Target, a bacterial MaoC-like domain-containing protein: MAINIEIGQEIPGLSKTAFSPIEQDARNPIHTDEYAQKQGMQGALVPGSTLLSYMLEMLYNTFEEKWLHSGKINISFIGGGAVNGDQITTHGKIKSIDPQEGGNRITLDLWMENQDGVKIMVGEASCLR

Starting binder, a nanobody (VHH): QVQLVETGGGLVQAGGSLRLSCAASGNTSSILIMGWFRQAPGKQRELVAAILFSGRAYYADSVKGRFTISRDNTKGSVYLQMNSLKPEDTAVYYCAAQVLEPSFSVDTYWGRGTQVTVSS

The predicted pose of the binder on its target:
């Protein structure tokens, strides 16, 4: 589907229920529901790689194969992350469009919000289009 | 760091099947996107299929319905089942992985490739 590529426009974002069904690092207990219950938390912390994968899904949906060839991203995790069951949204807003060999390099401001409107990830990406 | 090793290439008659495997070594929990690309002689490298950490898959139009990508996130492996092969599928097939680095940026790593030859 065609995307309107203008500075200030957002690319299509995602809505996800954050969830890590299996702890991939059993040596790190903060990613278990059992640990969360012991600490009075609402659920296990979702790994940063899982949260980043939602952001990358948004970017891949827009840039497709060019993402693997020319995609660049840098992010910071903020706001304490997410726990299982949190409702999150991903956002990418076009910041600049720069002509290059092979197309235009699109630079985006990125952020991820939880159900309370709290930003839990911020960053920047770029990719040729 | 991640290293990628492809296996399963070879010579097959048209209409046949092959299954490619790509094994990652290193921090497999940091691998976010995996995929297969191919390059025929005299052509540019092109995407065949990609699969996200979530399991969502994407395919080139030329292989839809014939090829299936899958991944094992715990092993850091990706697979390409290639059915109904055509001579036009002849190429070197490369595994690719996009990996989260400790600096919180991502890099794409490429395998050395495996030859697939489909004879008529």
């Amino acid at each position: 589907m065609a995307i309107n590529i203008e500075i200030g426009q957002e690319i299509p974002g995602l809505s996800k229920t954050a969830f890590s069904p299996i702890e991939q690092d059993a040596r790190n207990p903060i990613h278990t529901d059992e640990y969360a219950q012991k600490q009075g938390m609402q659920g296990a912390l979702v790994p940063g790689s899982t949260l980043l994968s939602y952001m990358l899904e948004m970017l891949y949906n827009t840039f497709e194969e060019k993402w693997l060839h020319s995609g660049k991203i840098n992010i910071s995790f903020i706001g304490g992350g997410a726990v299982n069951g949190d409702q999150i949204t991903t956002h990418g807003k076009i910041k600049s469009i720069d002509p290059q060999e092979g197309g235009n390099r699109i630079t985006l401001d990125l952020w991820m919000e939880n159900q309370d409107g709290v930003k839990i990830m911020v960053g920047e990406a770029s990719c040729l289009r | 760091q991640v290293q990628l090793v492809e296996t399963g290439g070879g010579l097959v008659q048209a209409g046949g099947s092959l299954r490619l495997s790509c094994a990652a070594s290193g921090n497999t929990s940091s691998i976010l996107i995996m995929g297969w690309f191919r390059q025929a002689p005299g052509k540019q490298r092109e995407l065949v299929a990609a699969i996200l950490f979530s399991g969502r898959a994407y395919y080139a139009d030329s292989v839809k319905g014939r090829f299936t990508i899958s991944r094992d996130n715990t092993k850091g492996s990706v697979y390409l089942q290639m059915n109904s092969l055509k001579p036009e599928d002849t190429a070197v097939y490369y595994c690719a992985a996009q990996v989260l680095e400790p600096s919180f940026s991502v890099d794409t790593y490429w395998g050395r490739g495996t030859q697939v030859t489909v004879s008529s």

The site is a largely helical surface of the target, spanning S49 to H69, bordered by a strand that includes I73, N74, I75 and F77. Target residues L52, L56, Y60, W67 and L68 provide nonpolar surface, while E57, N61 and E65 offer polar groups. The nanobody's CDR1 lies against the helical surface, CDR2 meets target E57, Y60 and N61, and CDR3 reaches from target W67 to the strand. Framework residues cover target E65, L68 and H69. Residues are numbered sequentially along each chain, without an antibody numbering scheme.

All structures and effects described here are computed predictions, and none has been tested experimentally. Each variant is compared with the reference, the best design up to that point, which is initially the starting binder.

Carrying L52Y and F53Y in CDR2 and S103Q in CDR3, the nanobody is probably a much weaker binder than the reference. In the reference, binder L52 rests against target E57, binder F53 grazes target Q24, T50 and S53, and binder S103 grazes target N74. All three replacements are larger, so crowding is possible. However, the variant has no reliable modelled placement on the target, and no single change can be blamed. The reference is retained.

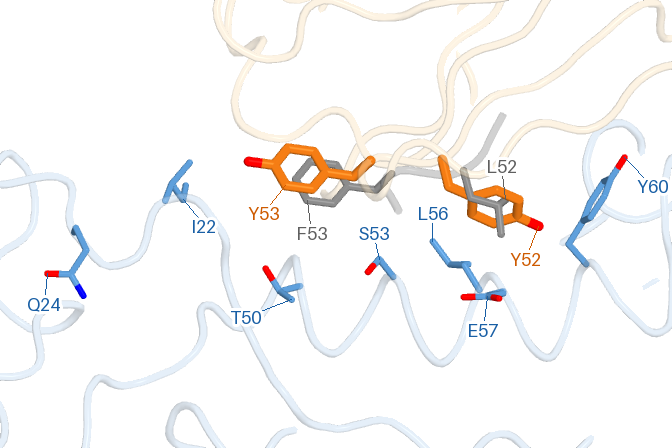
Binder changes L52Y and F53Y near target Q24, S53 and E57, with old side chains in gray, new ones in orange and target residues in blue. Each close-up shows one of several predicted models, with close polar atoms joined by dashes; some don't hold up in repeat predictions, and the text doesn't count them.

If Q98M is made in CDR3, binding to the target is likely to be poorer. Binder Q98 hydrogen-bonds to target W67 and lies against both W67 and L68. Methionine has a similar length but lacks the amide, so losing that bond may be costly in this setting. The new contacts are too uncertain to confirm this, and the change is set aside.

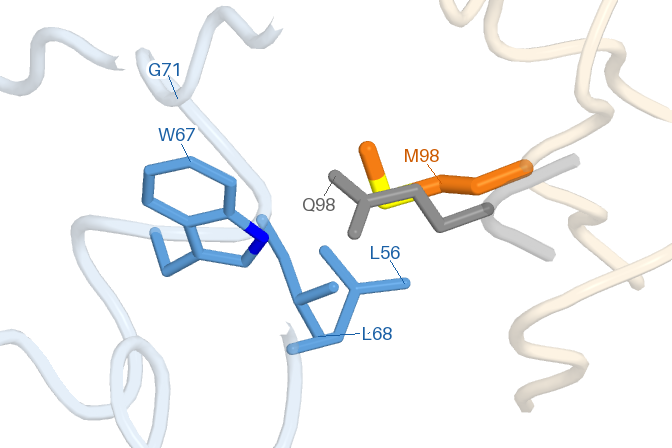
Binder change Q98M near target L56, W67 and L68.

If we introduce L32M and I33A in CDR1 together with Q98R, we expect much looser binding. In the reference, binder L32 contacts target S49, L52 and L56, and binder I33 contacts target L56 and L68. Alanine removes most of the latter side chain, while arginine brings a charge to the largely nonpolar patch at target W67 and L68. Either could hurt, but no dependable complex emerges to tell them apart. The changes are discarded.

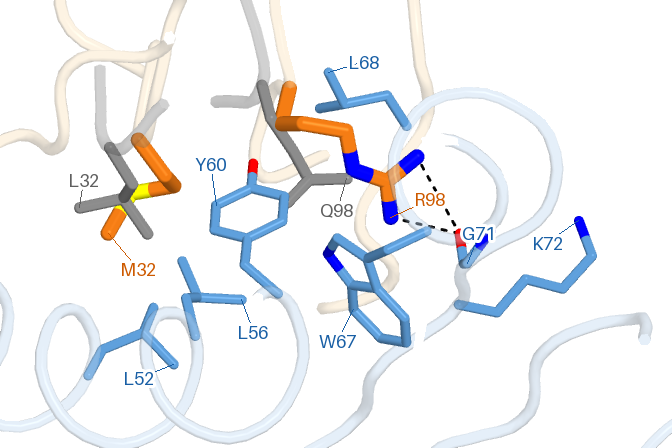
Binder changes L32M and Q98R near target L52, L56, W67 and L68.

When it comes to Q98V, predicted binding gets much worse. Valine is short, branched close to the backbone and unable to hydrogen-bond through its side chain. It may neither reach target W67 as glutamine does nor compensate by packing, although the variant's position on the target is unresolved. The reference keeps Q98.

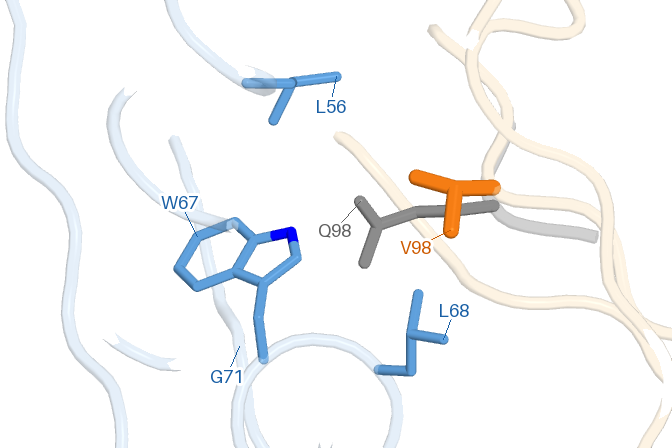
Binder change Q98V near target W67 and L68.

For L32Y, R56Y and F104T together, the predicted effect on binding is strongly unfavorable. The changes touch all three CDRs. A bulky ring replaces the leucine against target L52 and L56, the salt bridge from binder R56 to target E57 becomes impossible, and the phenyl ring lying on target I75 and F77 is removed. With no trustworthy model of the complex, these liabilities cannot be ranked. None of the changes is kept.

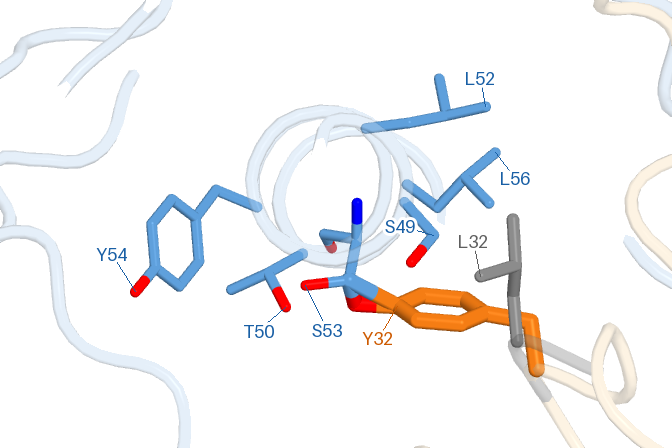
Binder change L32Y near target S49, L52, S53 and L56.

The computed outcome of S30L in CDR1 with L100F and S105T in CDR3 is a more stable complex. Binder S30 has no persistent contact, whereas L30 reaches target S49. Binder L100 contacts only target L52, whereas F100 extends to I75, linking the helical surface to the strand. Binder T105, like the serine before it, only brushes the strand.

Elsewhere, binder F37 gains contact with target E65, and binder T108 with target L68. The backbone hydrogen bonds from binder L47 to target E65 and from binder F104 to target I75 are lost. Added nonpolar packing plausibly outweighs these losses, though the individual contributions are not separated. This variant becomes the reference.

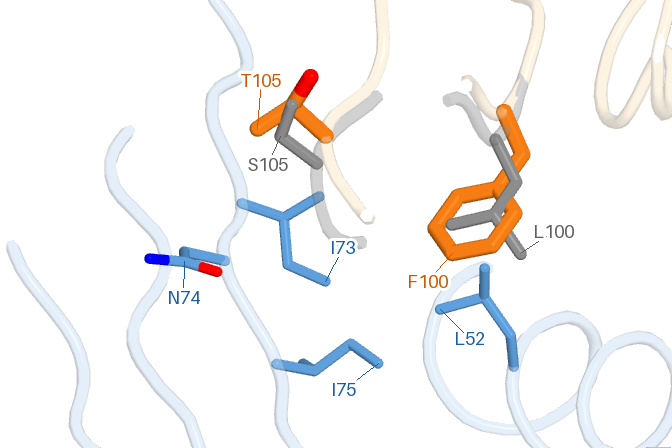
Binder changes L100F and S105T near target L52, I73, N74 and I75.

Carrying R56K, F100Y and T108F, the nanobody is probably a weaker binder than the new reference. Binder K56 keeps the positive charge and still touches target E57, but the salt bridge is gone. Binder Y100 preserves the ring's packing and adds a hydrogen bond to the backbone of target I75. Binder F108 still contacts target L68 but cannot make threonine's hydrogen bond to its backbone.

Binder L47 gains contact with target L68, while binder L30, F37 and W110 lose contact with target S49, E65 and H69, respectively. The losses together appear to exceed the gains, and the reference stands.

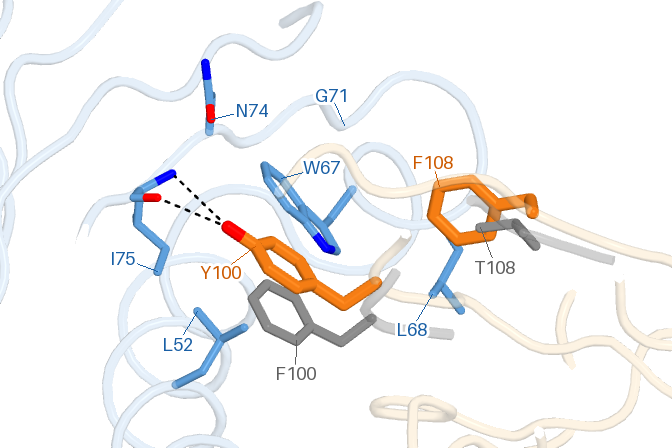
Binder changes F100Y and T108F near target L52, L68 and I75.

If F53Q, Q98Y and F104I are made, binding is likely to be far poorer. Binder F53 and F104 touch the target only lightly in this reference, at S53 and along the strand, respectively. Binder Q98 is more closely engaged, and a rigid tyrosine ring may fit badly against target W67 and L68. This remains conjecture, because the changes are combined and the variant finds no convincing placement. It is not carried forward.

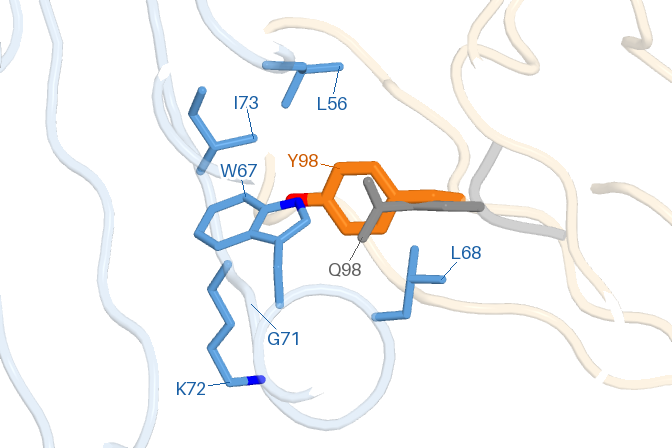
Binder change Q98Y near target L56, W67 and L68.

If we introduce Q98W alone, the prediction is much looser binding. Glutamine's slim, flexible side chain, hydrogen-bonded to target W67, gives way to the largest ring system available. No reliable contacts can be assigned, but the result suggests that room beside target W67 and L68 is limited and that nonpolar bulk alone does not help. The reference is unchanged.

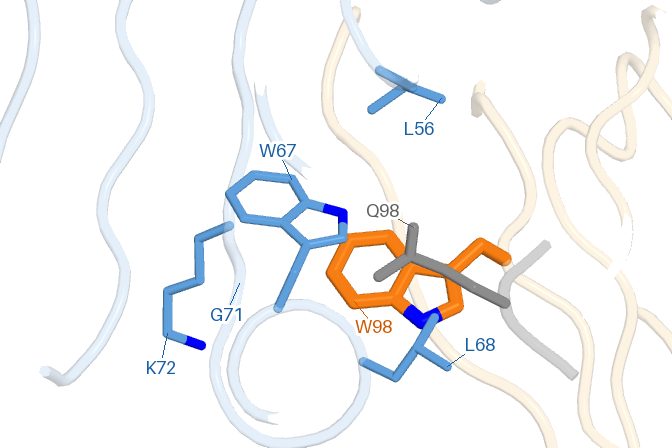
Binder change Q98W near target L56, W67, L68 and G71.

As for Y58D in CDR2, predicted binding gets better. Binder Y58 lies against target Y60 and hydrogen-bonds to target N61. The smaller D58 stays in contact with Y60 and now hydrogen-bonds to it, as suits a carboxylate beside a tyrosine hydroxyl. Binder R56 takes over the bond to target N61, binder F53 settles against target S53, and binder F104 regains its backbone bond with target I75. The shorter side chain may let the nanobody seat more closely. This variant becomes the reference.

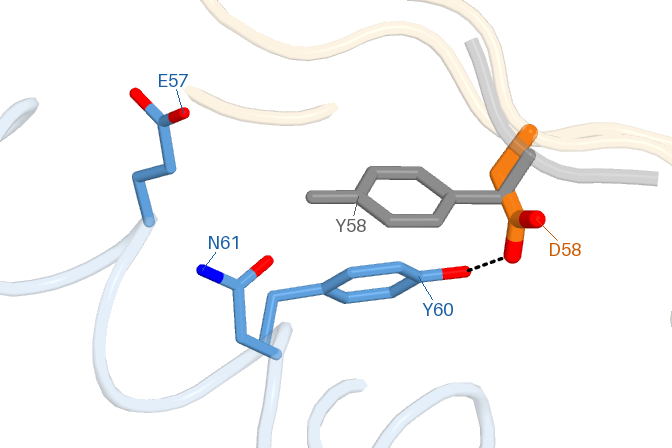
Binder change Y58D near target E57, Y60 and N61.

The combination of R56L, Q98N and F100K is predicted to be unfavorable. Binder L56 barely reaches target E57 and supplies neither arginine's salt bridge nor its hydrogen bond to target N61. Binder N98 keeps the hydrogen bond to target W67 and the contact with L68, but no longer packs against W67. Binder K100 touches target L52 but loses I75, placing a charge where a ring met nonpolar side chains. Each change gives something up, so the cost may be shared. The reference is retained.

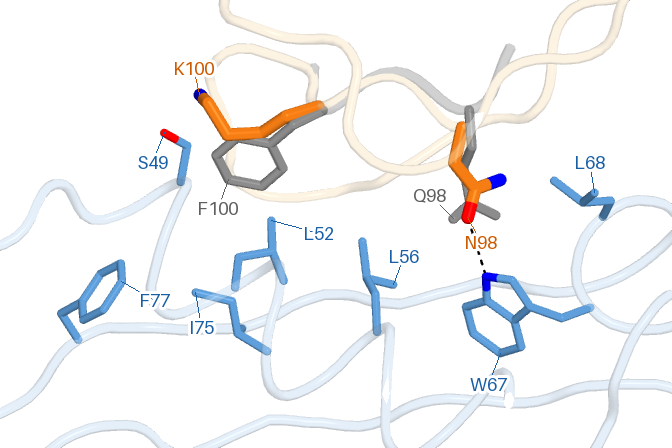
Binder changes Q98N and F100K near target L52, W67, L68 and I75.

The computed outcome of L32Q, F53Y and Q98M is a far more stable complex. Binder Q32 preserves leucine's contacts with target L52 and L56, adds contact with S53, and hydrogen-bonds to the backbone of S49 and S53. Binder Y53 remains against target S53 and gains a hydrogen bond to target Q24. Binder M98 gives up the bond to target W67 but still lies against W67 and L68. Binder T105 and V106 also gain packing on target I73 and L56, respectively.

The new hydrogen bonds, added without sacrificing packing, are a plausible source of the gain, but no change is isolated here. Q98M alone was predicted to weaken the starting binder, and F53Y appeared in an unfavorable combination, so their effects may depend on the surrounding sequence or be masked by other changes. All three enter the reference.

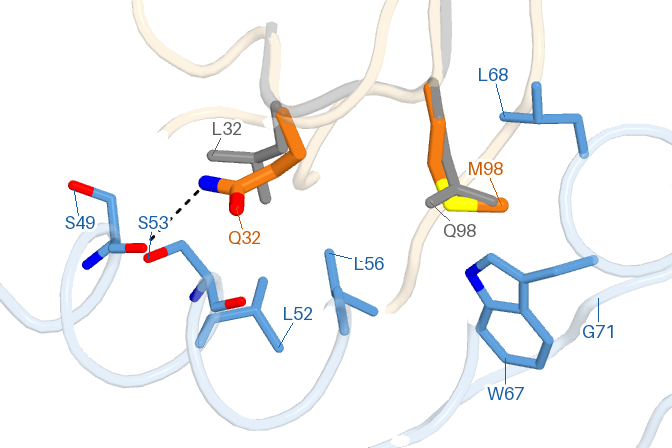
Binder changes L32Q and Q98M near target S49, S53, W67 and L68.

Carrying T105F, the nanobody is probably a much weaker binder than the reference. Binder T105 fits against target I73 and N74, whereas phenylalanine only skims them. Binder V106 gains a backbone hydrogen bond with target I73, but packing is lost between binder F104 and target I75, binder V106 and target L56, and binder T108 and target L68. The large ring seems to shift this whole stretch of CDR3. Threonine is kept.

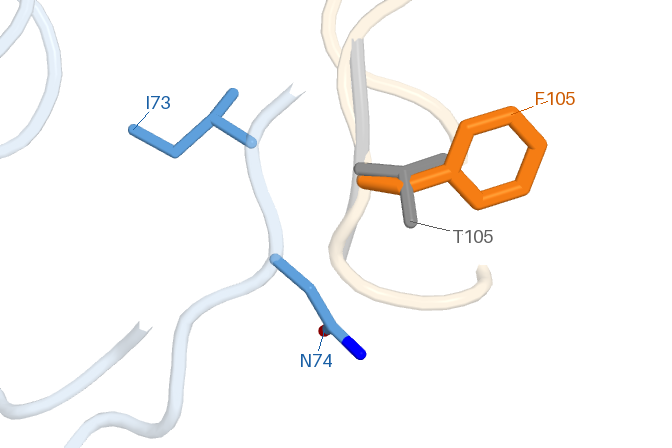
Binder change T105F near target I73 and N74.

If Y53G, F100L and V106L are made, binding is likely to be far poorer. Glycine removes binder Y53's hydrogen bond to target Q24 and its contact with target S53. Binder F100 spans target S49, L52, I75 and F77 in the reference, but leucine reaches only L52. Binder L106 contacts target L56 and I73, as valine does.

Binder Q32 also loses its bond to target S49 and its packing on S53, and binder I33 leaves target Y60. A new backbone bond from binder S103 to target N74 evidently does not compensate. Removal of the two rings is the likeliest explanation, and the changes are dropped.

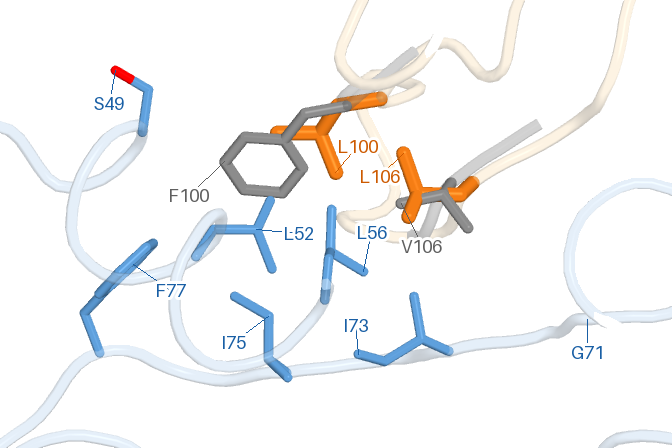
Binder changes V106L and F100L near target L52, L56, I73, I75 and F77.

If we introduce I33N, we expect looser binding. Binder I33 sits against target Y60 and L68, whereas asparagine merely grazes them, along with L56 and W67. A polar amide is probably ill suited to this nonpolar patch. Binder V106 again forms a backbone bond with target I73, but it loses target L56, and binder T105 loses its packing on I73. Isoleucine is kept.

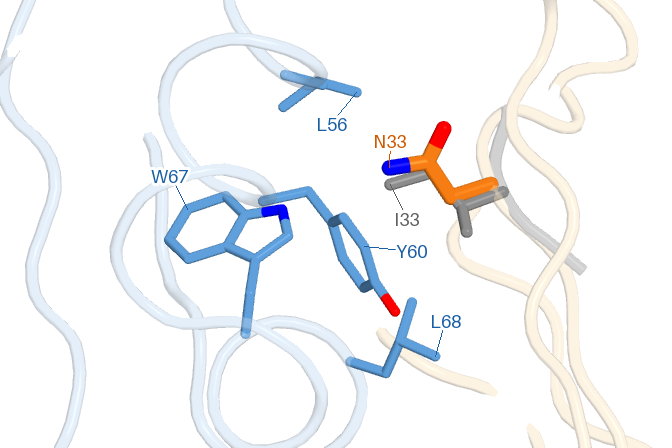
Binder change I33N near target L56, Y60, W67 and L68.

The best design overall carries S30L, L32Q, F53Y, Y58D, Q98M, L100F and S105T. It is predicted to bind far better than the starting nanobody, and its interface is modelled with confidence.

Final binder: QVQLVETGGGLVQAGGSLRLSCAASGNTSLIQIMGWFRQAPGKQRELVAAILYSGRADYADSVKGRFTISRDNTKGSVYLQMNSLKPEDTAVYYCAAMVFEPSFTVDTYWGRGTQVTVSS

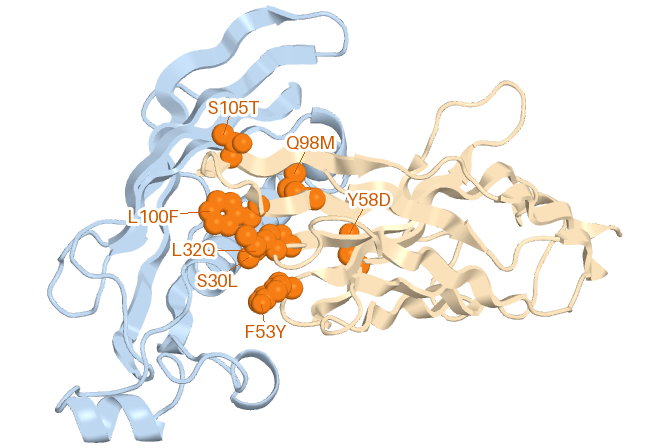
The final complex, with the target in pale blue, the binder in pale orange and side chains that differ from the start as orange spheres.

Against this target, the predictions favor close nonpolar packing bordered by well-placed polar groups. The packing comes from binder I33 on target Y60 and L68, a phenylalanine at binder position 100 bridging target L52 and the strand, and binder F104 on target I75 and F77. Binder V106 covers target L56 and I73, and framework residues F37, L47 and W110 cover the region from target E65 to H69. Binder position 98 appears to need an unbranched, neutral side chain of medium length against target W67 and L68: glutamine in the starting context, with methionine accommodated alongside Q32 and Y53.

The favored polar groups are binder Q32 toward the backbone of target S49 and S53, binder Y53 toward target Q24, binder R56 toward target E57 and N61, and binder D58 toward target Y60. Small threonines suit binder position 105, beside the strand, and position 108, at the backbone of target L68.

Single changes argue against tryptophan or valine at binder position 98, a large ring at 105 and a polar amide at 33. Combined changes argue, less directly, against replacing binder R56 or removing the rings at binder positions 53 and 100. An extra hydrogen bond does not appear to help when it comes at the expense of the surrounding packing.